# Edits to an antibody Fv directed at SoxY

The target is the sulfur oxidation protein SoxY from Pseudomonadota, or possibly one domain of it: MKISRPTLDEAINSFTSGASVREGRVKFEISPLVENGNAVPVSVEVESPMTATDHVKRIALFNERNPQADVVVFYLGPRSGRARVSTRIRLAASQTVVALAETSDGAFWSARAKVIVTLAACIEDISQQ

The starting design is an antibody Fv: VH: QVQLQESGPGLVKPSETLSLTCTVSGFSLSGRTWHWVRQAPGKGLEWLGVIDSEGYKAYNTPFTSRLTISVDTSKNQFSLKLSSVTAADTAVYYCARLWVDEPPHWGQGTLVTVSS VL: EIVLTQSPDFQSVTPKEKVTITCRASQSVSSELHWYQQKPDQSPKLLIKHASTLESGIPSRFSGSGSGTDFTLTINSLEAEDAATYYCQQSEEVPYTFGQGTKLEIK

In silico complex, binder last:
């Protein structure tokens, strides 16, 4: 029996240790239609005062359908100034991507985006890891 | 409430260009994909293509040489042009938002007849 | 291009009967298979999303199952208002495609 990659929900649940995830506070910027899945620009901003007692601790990006269930994680603290990260991700196929934020009170917040990829990324199970 | 409404001429002569506009109200075009689908009388649904608010687009293969989809974000509209039409292009044309994780929205559809 | 083949093309049915419609994809669409109902002169209406998830506001007599290439829409105890044409649609890859449709009529 071959072990399959975790589903999007399974990966999120593992990351949160079963905590509830609420929608809101997360502004997730990603193009809904891309030609090149090899380097998709993303930006995530989270509504937060970024103070010692009320800030974003982590921002994570989950993909649904890449061969690897890679989770991109950014660590922030109150001195980060602004809860905003930008990066490029690889998308092997059209799929849902989730941006997830953990706030200092232990809550999790999310936003989802469906991305249609017309020229799929060249990501394979073995060669891209 | 999100609404999509197709508009344009209902009669087009053979060899000319079919032109339709979808006006979206209650929701901004940004962050989503916007689709055209058609249905010939008595026939099934046929996906034509997709566009986003930045103008990136993709077309169904048979239409790549005749189809142009465009967007006008200032009017919250997206449009379809299909050139060199024949009677086979007679159909009800729908604009739609097809991301099922949000309630999908279809326009009411507009019949375009290709006839001399 | 992923071809979706529905079966049957047409079925005349008695109210209260169980109706099963199948959709077969020419290659795997994972769970990215959705079911629509269309009545004459109306836009398509989503019934089932992601193969098996019932859309909000759709009666529970509708259900979907399957993954990969073989999918089924079931109407458990048909109602008169269920007379319509049913389409499967895949969103696994561009171009999106629809099945040819299954027309249900009431006897």

Heavy- and light-chain residues carry the prefixes H: and L:, target residues have no prefix, and numbering is sequential along each chain. All structures and outcomes below are computed with a structural model and, although plausible, have not been checked by experiment.

The site combines a largely nonpolar loop surface, formed by Pro32, Leu33 and Ile116, with a charged region comprising Glu64, Arg65 and the strand residue Lys114. Initially, H:Thr33 rests on Pro32 and Ile116, while H:Val50, H:Asp52 and H:Tyr56 gather around Leu33, and H:Trp99 lies against Ala113 and Lys114. L:Glu92 forms a salt bridge with Arg65, and L:Glu32 forms another with Lys114 despite sitting near the like-charged Glu64.

Each mutant is built from and compared with the incumbent, the best design so far.

## H:T33A + H:W99T

This mutant scores below the starting design. The edits shorten the CDR-H1 side chain on Pro32 and Ile116 and remove the CDR-H3 indole from Ala113 and Lys114, and no reliable pose results. Lost packing is a likely cause, though neither edit can be singled out.

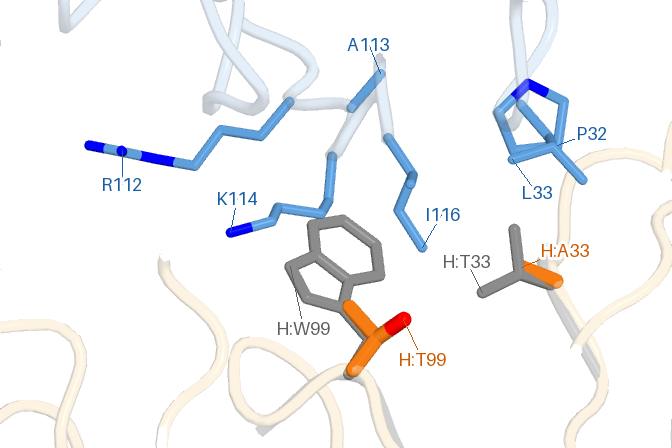
H:T33A + H:W99T overlaid on the earlier pose near Pro32, Lys114 and Ile116, with old side chains gray, new ones orange and target residues blue. These views use one predicted model apiece and draw its polar contacts as dashes; only those that persist from model to model count as bonds in the text.

## H:G31K + H:I51W

The pair ranks far worse. H:Gly31 and H:Ile51 only graze Pro32 and Leu33, respectively, yet enlarging them leaves the Fv without a convincing placement. The added bulk may disturb the shape of CDR-H1 or CDR-H2.

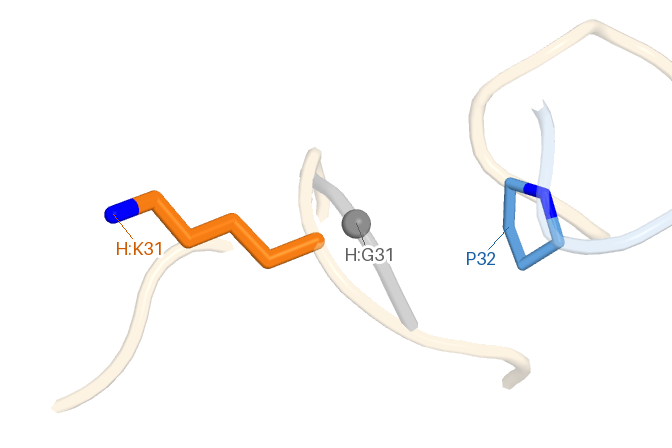
H:G31K beside Pro32, overlaid on the earlier pose.

## H:Y56K + H:K57T

The modelled interface improves greatly, and this mutant becomes the incumbent. In CDR-H2, H:Lys56 retains the tyrosine's packing against Leu33 and adds a hydrogen bond to that residue's backbone. Lysine seems suited to both tasks, having a flexible hydrocarbon stem and a donor at its tip. H:Thr57 stays as marginal to Leu33 as its predecessor, so the contacts point toward H:Lys56, but the edits are not tested separately.

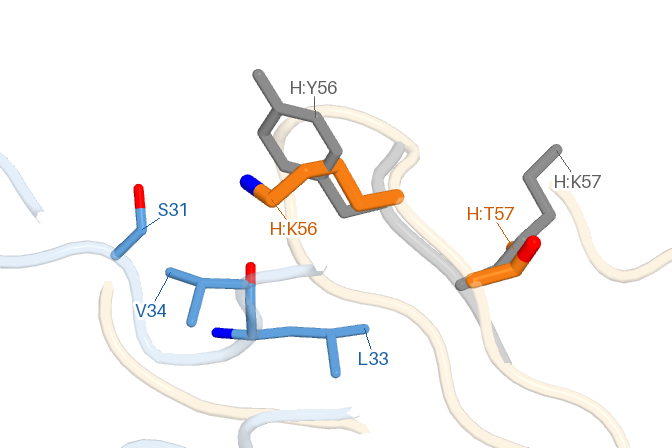
H:Y56K + H:K57T with Ser31, Leu33 and Val34.

## H:D52S

This edit is predicted to be harmless but offers no advantage, and is not kept. Serine, like aspartate, sits against Pro32 and Leu33. Nearby, H:Glu54 gains packing and a hydrogen bond with Ser31, while H:Lys56 loses its bond to the Leu33 backbone, changes that may offset each other.

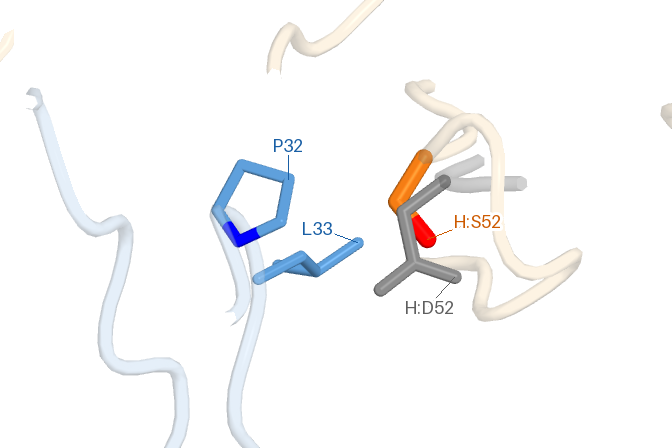
H:D52S with Pro32 and Leu33.

## H:A58Y

The mutant scores above the incumbent and replaces it. Alanine at this CDR-H2 position scarcely reaches Leu33 and Thr118, whereas tyrosine lies against Thr118, and L:Val94 now meets the same residue. The ring probably fills open space, extending the interface across both chains.

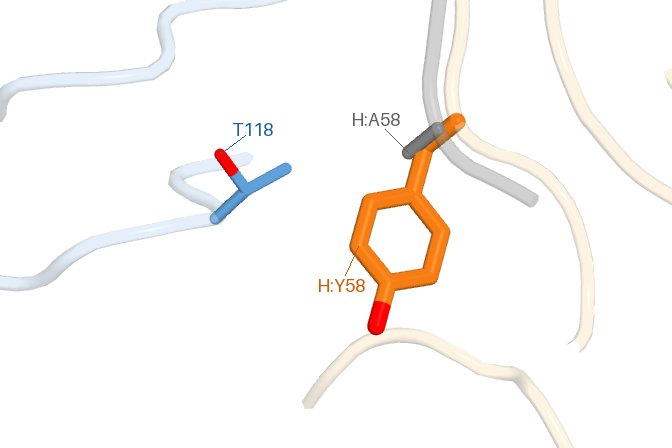
H:A58Y with Thr118.

## H:V50D + H:D52I

Here the modelled interface deteriorates sharply. H:Val50 contacts Leu33 in the incumbent and H:Asp52 contacts Pro32 and Leu33, but the mutant has no dependable pose. Burying a carboxylate against leucine could be costly, as could fitting a branched side chain into the aspartate's place.

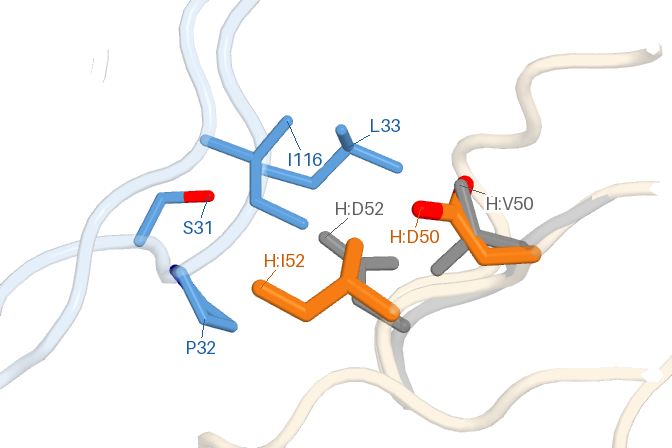
H:V50D + H:D52I near Pro32 and Leu33, overlaid on the earlier pose.

## H:H35W + L:E32D

Together these edits are expected to hurt badly. H:His35 in CDR-H1 only brushes Ile116, and L:Glu32 in CDR-L1 lies near Glu64, no longer bridging to Lys114 in the incumbent. The mutant cannot be placed with confidence. Tryptophan may crowd the base of the binding loops, but the contacts do not settle the cause.

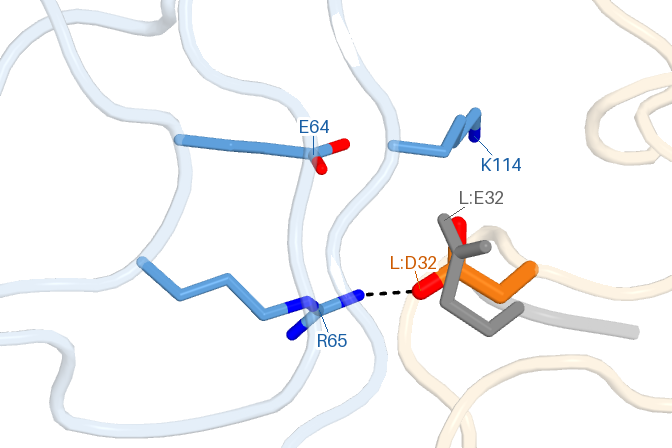
L:E32D with Glu64, Arg65 and Lys114.

## H:K56F + L:E92Q

This combination scores far below the incumbent, in which H:Lys56 hydrogen-bonds to both Ser31 and the Leu33 backbone, and L:Glu92 in CDR-L3 pairs with Arg65. The Fv adopts a different pose, with H:Phe56 against Arg65, Ser94, Gln95 and Ile116, and L:Gln92 lacking a consistent partner. Removing a donor and a charge plausibly releases the anchors that orient the antibody.

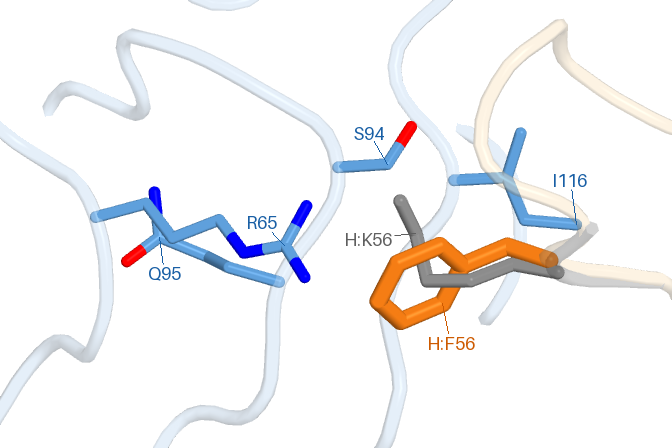
H:K56F with Arg65, Ser94, Gln95 and Ile116, the old binder overlaid on the new pose.

## H:D52V

Valine is predicted to be very harmful. The aspartate's fit against Pro32 and Leu33 gives way to an uncertain pose. Since serine is tolerated, lost charge is an unlikely explanation by itself; branching near the backbone or lost polarity is more plausible.

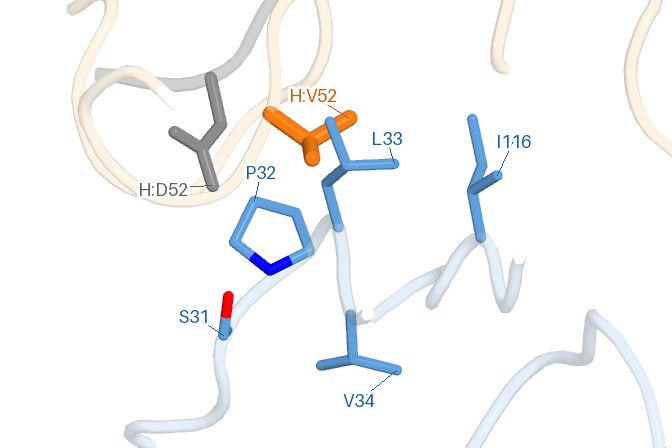
H:D52V near Ser31, Pro32 and Leu33, overlaid on the earlier pose.

## H:G31Y + H:R32W

The mutant ranks worse. Both original CDR-H1 residues skim Pro32, and the aromatics do little more, although H:Tyr31 also brushes Lys27 and Phe28. The rings gain no substantial packing, but these contacts do not explain the decline.

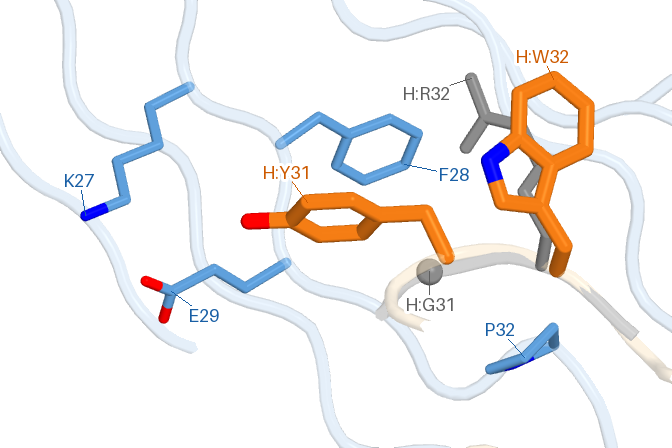
H:G31Y + H:R32W with Lys27, Phe28 and Pro32.

## H:D52W + L:E32Q

With these edits the modelled interface deteriorates severely, and no credible pose remains. Glutamine should ease repulsion from Glu64, but tryptophan is probably too large for the space that H:Asp52 occupies against Pro32 and Leu33. Their separate effects are unknown.

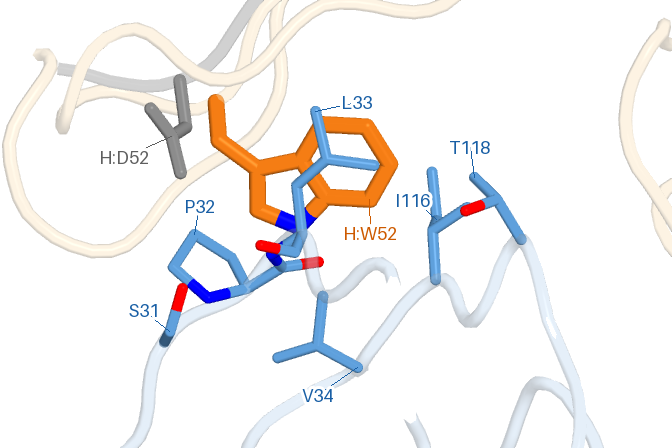
H:D52W near Pro32, Leu33 and Ile116, overlaid on the earlier pose.

## H:T57L + H:D101L

This pair scores far below the incumbent. H:Thr57 is peripheral to Leu33, as H:Asp101 in CDR-H3 is to Thr96, yet with two leucines the placement becomes unreliable. Such faint contacts cannot account for the result, which might reflect altered loop conformations.

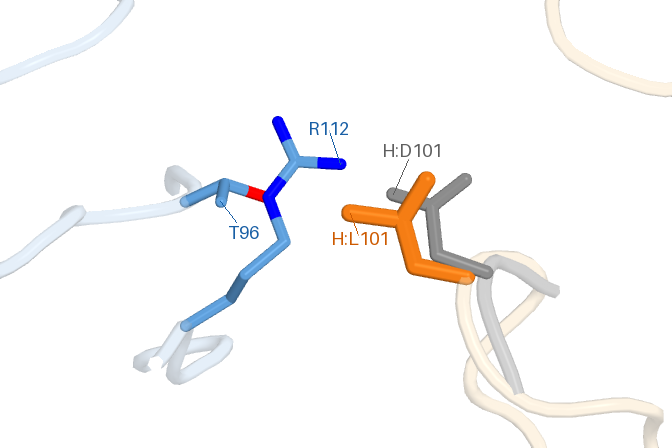
H:D101L near Thr96 and Arg112, overlaid on the earlier pose.

## H:W99D

The mutant ranks about level with the incumbent, which is retained. The indole spans Arg112, Ala113 and Lys114, whereas aspartate contacts only Lys114. A new hydrogen bond between H:Asp52 and Ser31, or general attraction to this basic strand, may compensate. The tolerance also casts some suspicion on H:T33A in the first mutant, although H:Trp99 is replaced by threonine there.

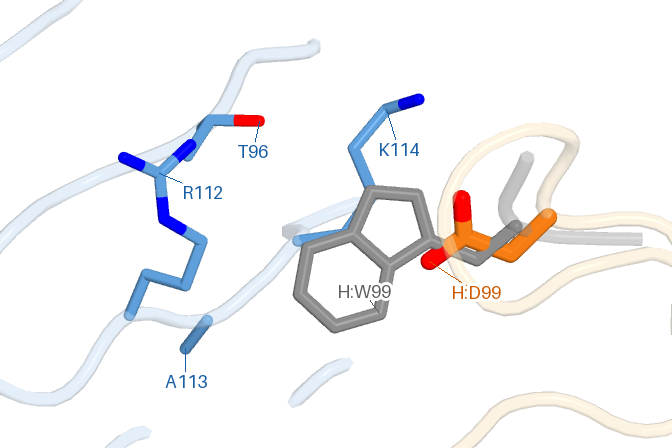
H:W99D with Arg112, Ala113 and Lys114.

## L:E92I + L:Y96W

These CDR-L3 edits are predicted to be strongly harmful. L:Ile92 still meets Arg65 but cannot form the salt bridge, while L:Trp96 rests on Ile116, which the tyrosine only grazes. The pose shifts, separating H:Lys56 from Ser31 and H:Trp99 from Arg112. The added nonpolar contact apparently fails to repay these losses.

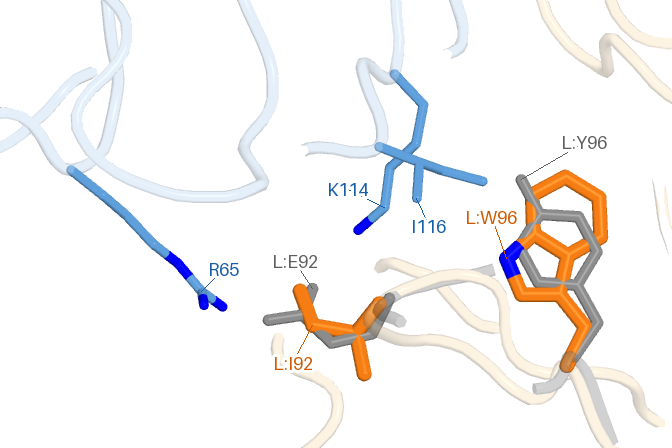
L:E92I + L:Y96W with Arg65, Lys114 and Ile116, the old binder overlaid on the new pose.

## H:D52I

On its own, this edit ranks far worse. As with valine, a defined fit against Pro32 and Leu33 is lost, suggesting that branched hydrocarbons are unsuitable here despite the nonpolar neighbors. This edit could suffice to explain H:V50D + H:D52I, leaving the effect of H:V50D unresolved.

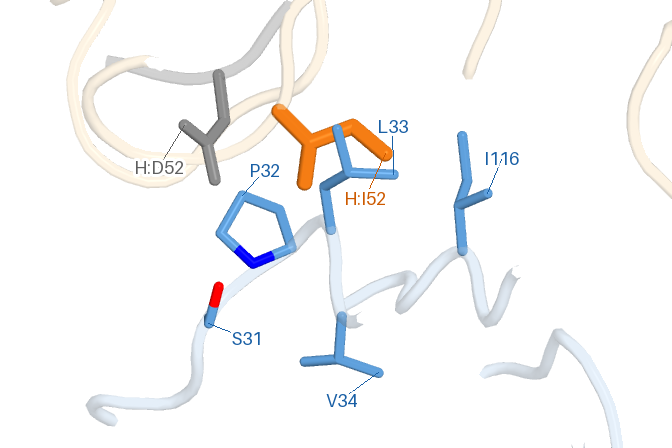
H:D52I near Ser31, Pro32 and Leu33, overlaid on the earlier pose.

## H:D52N + L:E32D

The combination is expected to hurt greatly. One edit turns the carboxylate beside Pro32 and Leu33 into an amide, and the other shortens the acid near Glu64. Both are conservative, and the original contacts offer no clear reason why the mutant lacks a trustworthy pose.

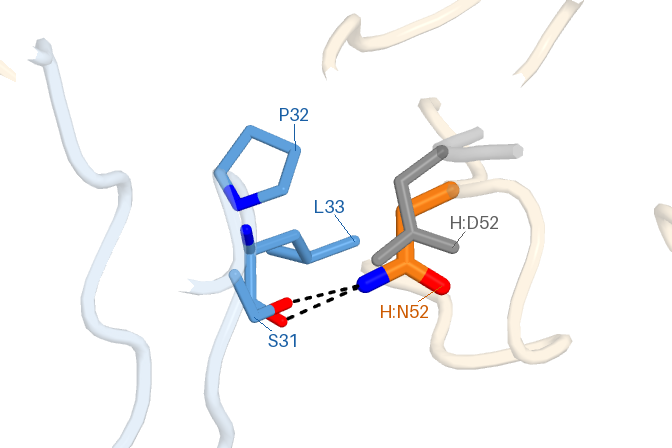
H:D52N with Ser31, Pro32 and Leu33.

## L:E32D + L:S91D

This pair is predicted to be helpful and is carried forward. L:Asp32 remains near Glu64 but gains a salt bridge with Arg65. In CDR-L3, L:Asp91 forms another with Lys114, which serine hardly reaches. Better charge pairing probably underlies the gain, though neither edit is isolated. Because L:E32D is acceptable here, its earlier partners H:H35W and H:D52N become the likelier causes of those declines.

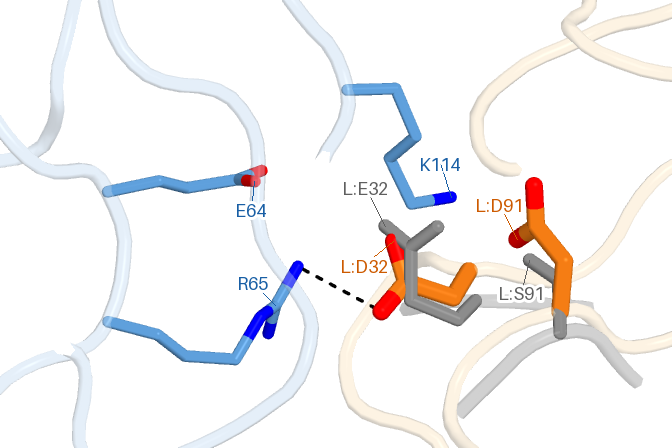
L:E32D + L:S91D with Glu64, Arg65 and Lys114.

## The final design and the preferences of SoxY

The best design overall carries H:Y56K + H:K57T + H:A58Y + L:E32D + L:S91D: VH: QVQLQESGPGLVKPSETLSLTCTVSGFSLSGRTWHWVRQAPGKGLEWLGVIDSEGKTYYNTPFTSRLTISVDTSKNQFSLKLSSVTAADTAVYYCARLWVDEPPHWGQGTLVTVSS VL: EIVLTQSPDFQSVTPKEKVTITCRASQSVSSDLHWYQQKPDQSPKLLIKHASTLESGIPSRFSGSGSGTDFTLTINSLEAEDAATYYCQQDEEVPYTFGQGTKLEIK

It ranks far better than the starting design, and its interface is predicted with moderate confidence.

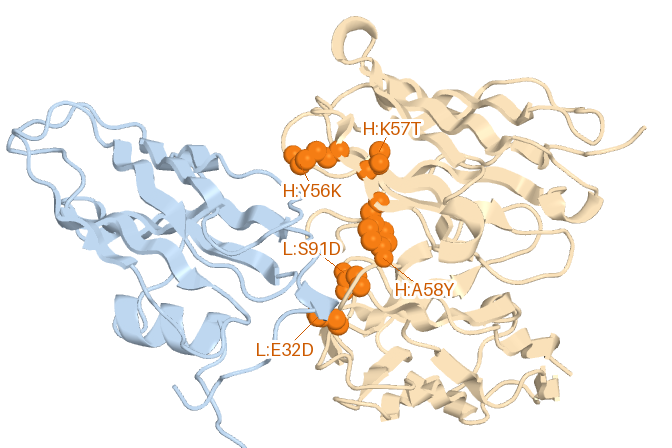
The final complex, with SoxY pale blue, the Fv pale orange and side chains that differ from the start as orange spheres.

The predictions favor a heavy chain that covers the nonpolar loops while supplying hydrogen bonds at their edge. H:Thr33 covers Pro32 and Ile116, H:Val50 and H:Asp52 meet Leu33, and the long donor side chain of H:Lys56 reaches Ser31 and the Leu33 backbone. The aromatic H:Tyr58, joined by L:Val94, extends the packing to Thr118. On the light chain they favor acids facing the basic residues, with L:Asp32 and L:Glu92 at Arg65 and L:Asp91 at Lys114.

H:Trp99 can give way to aspartate at little predicted cost, whereas H:Asp52 appears to need a small polar side chain, serine being the only tolerated replacement tried. The predictions argue against branched hydrophobic residues there. Less directly, since the evidence comes from paired edits, they also discourage adding bulk to CDR-H1 and giving up the polar contacts of H:Lys56 and L:Glu92.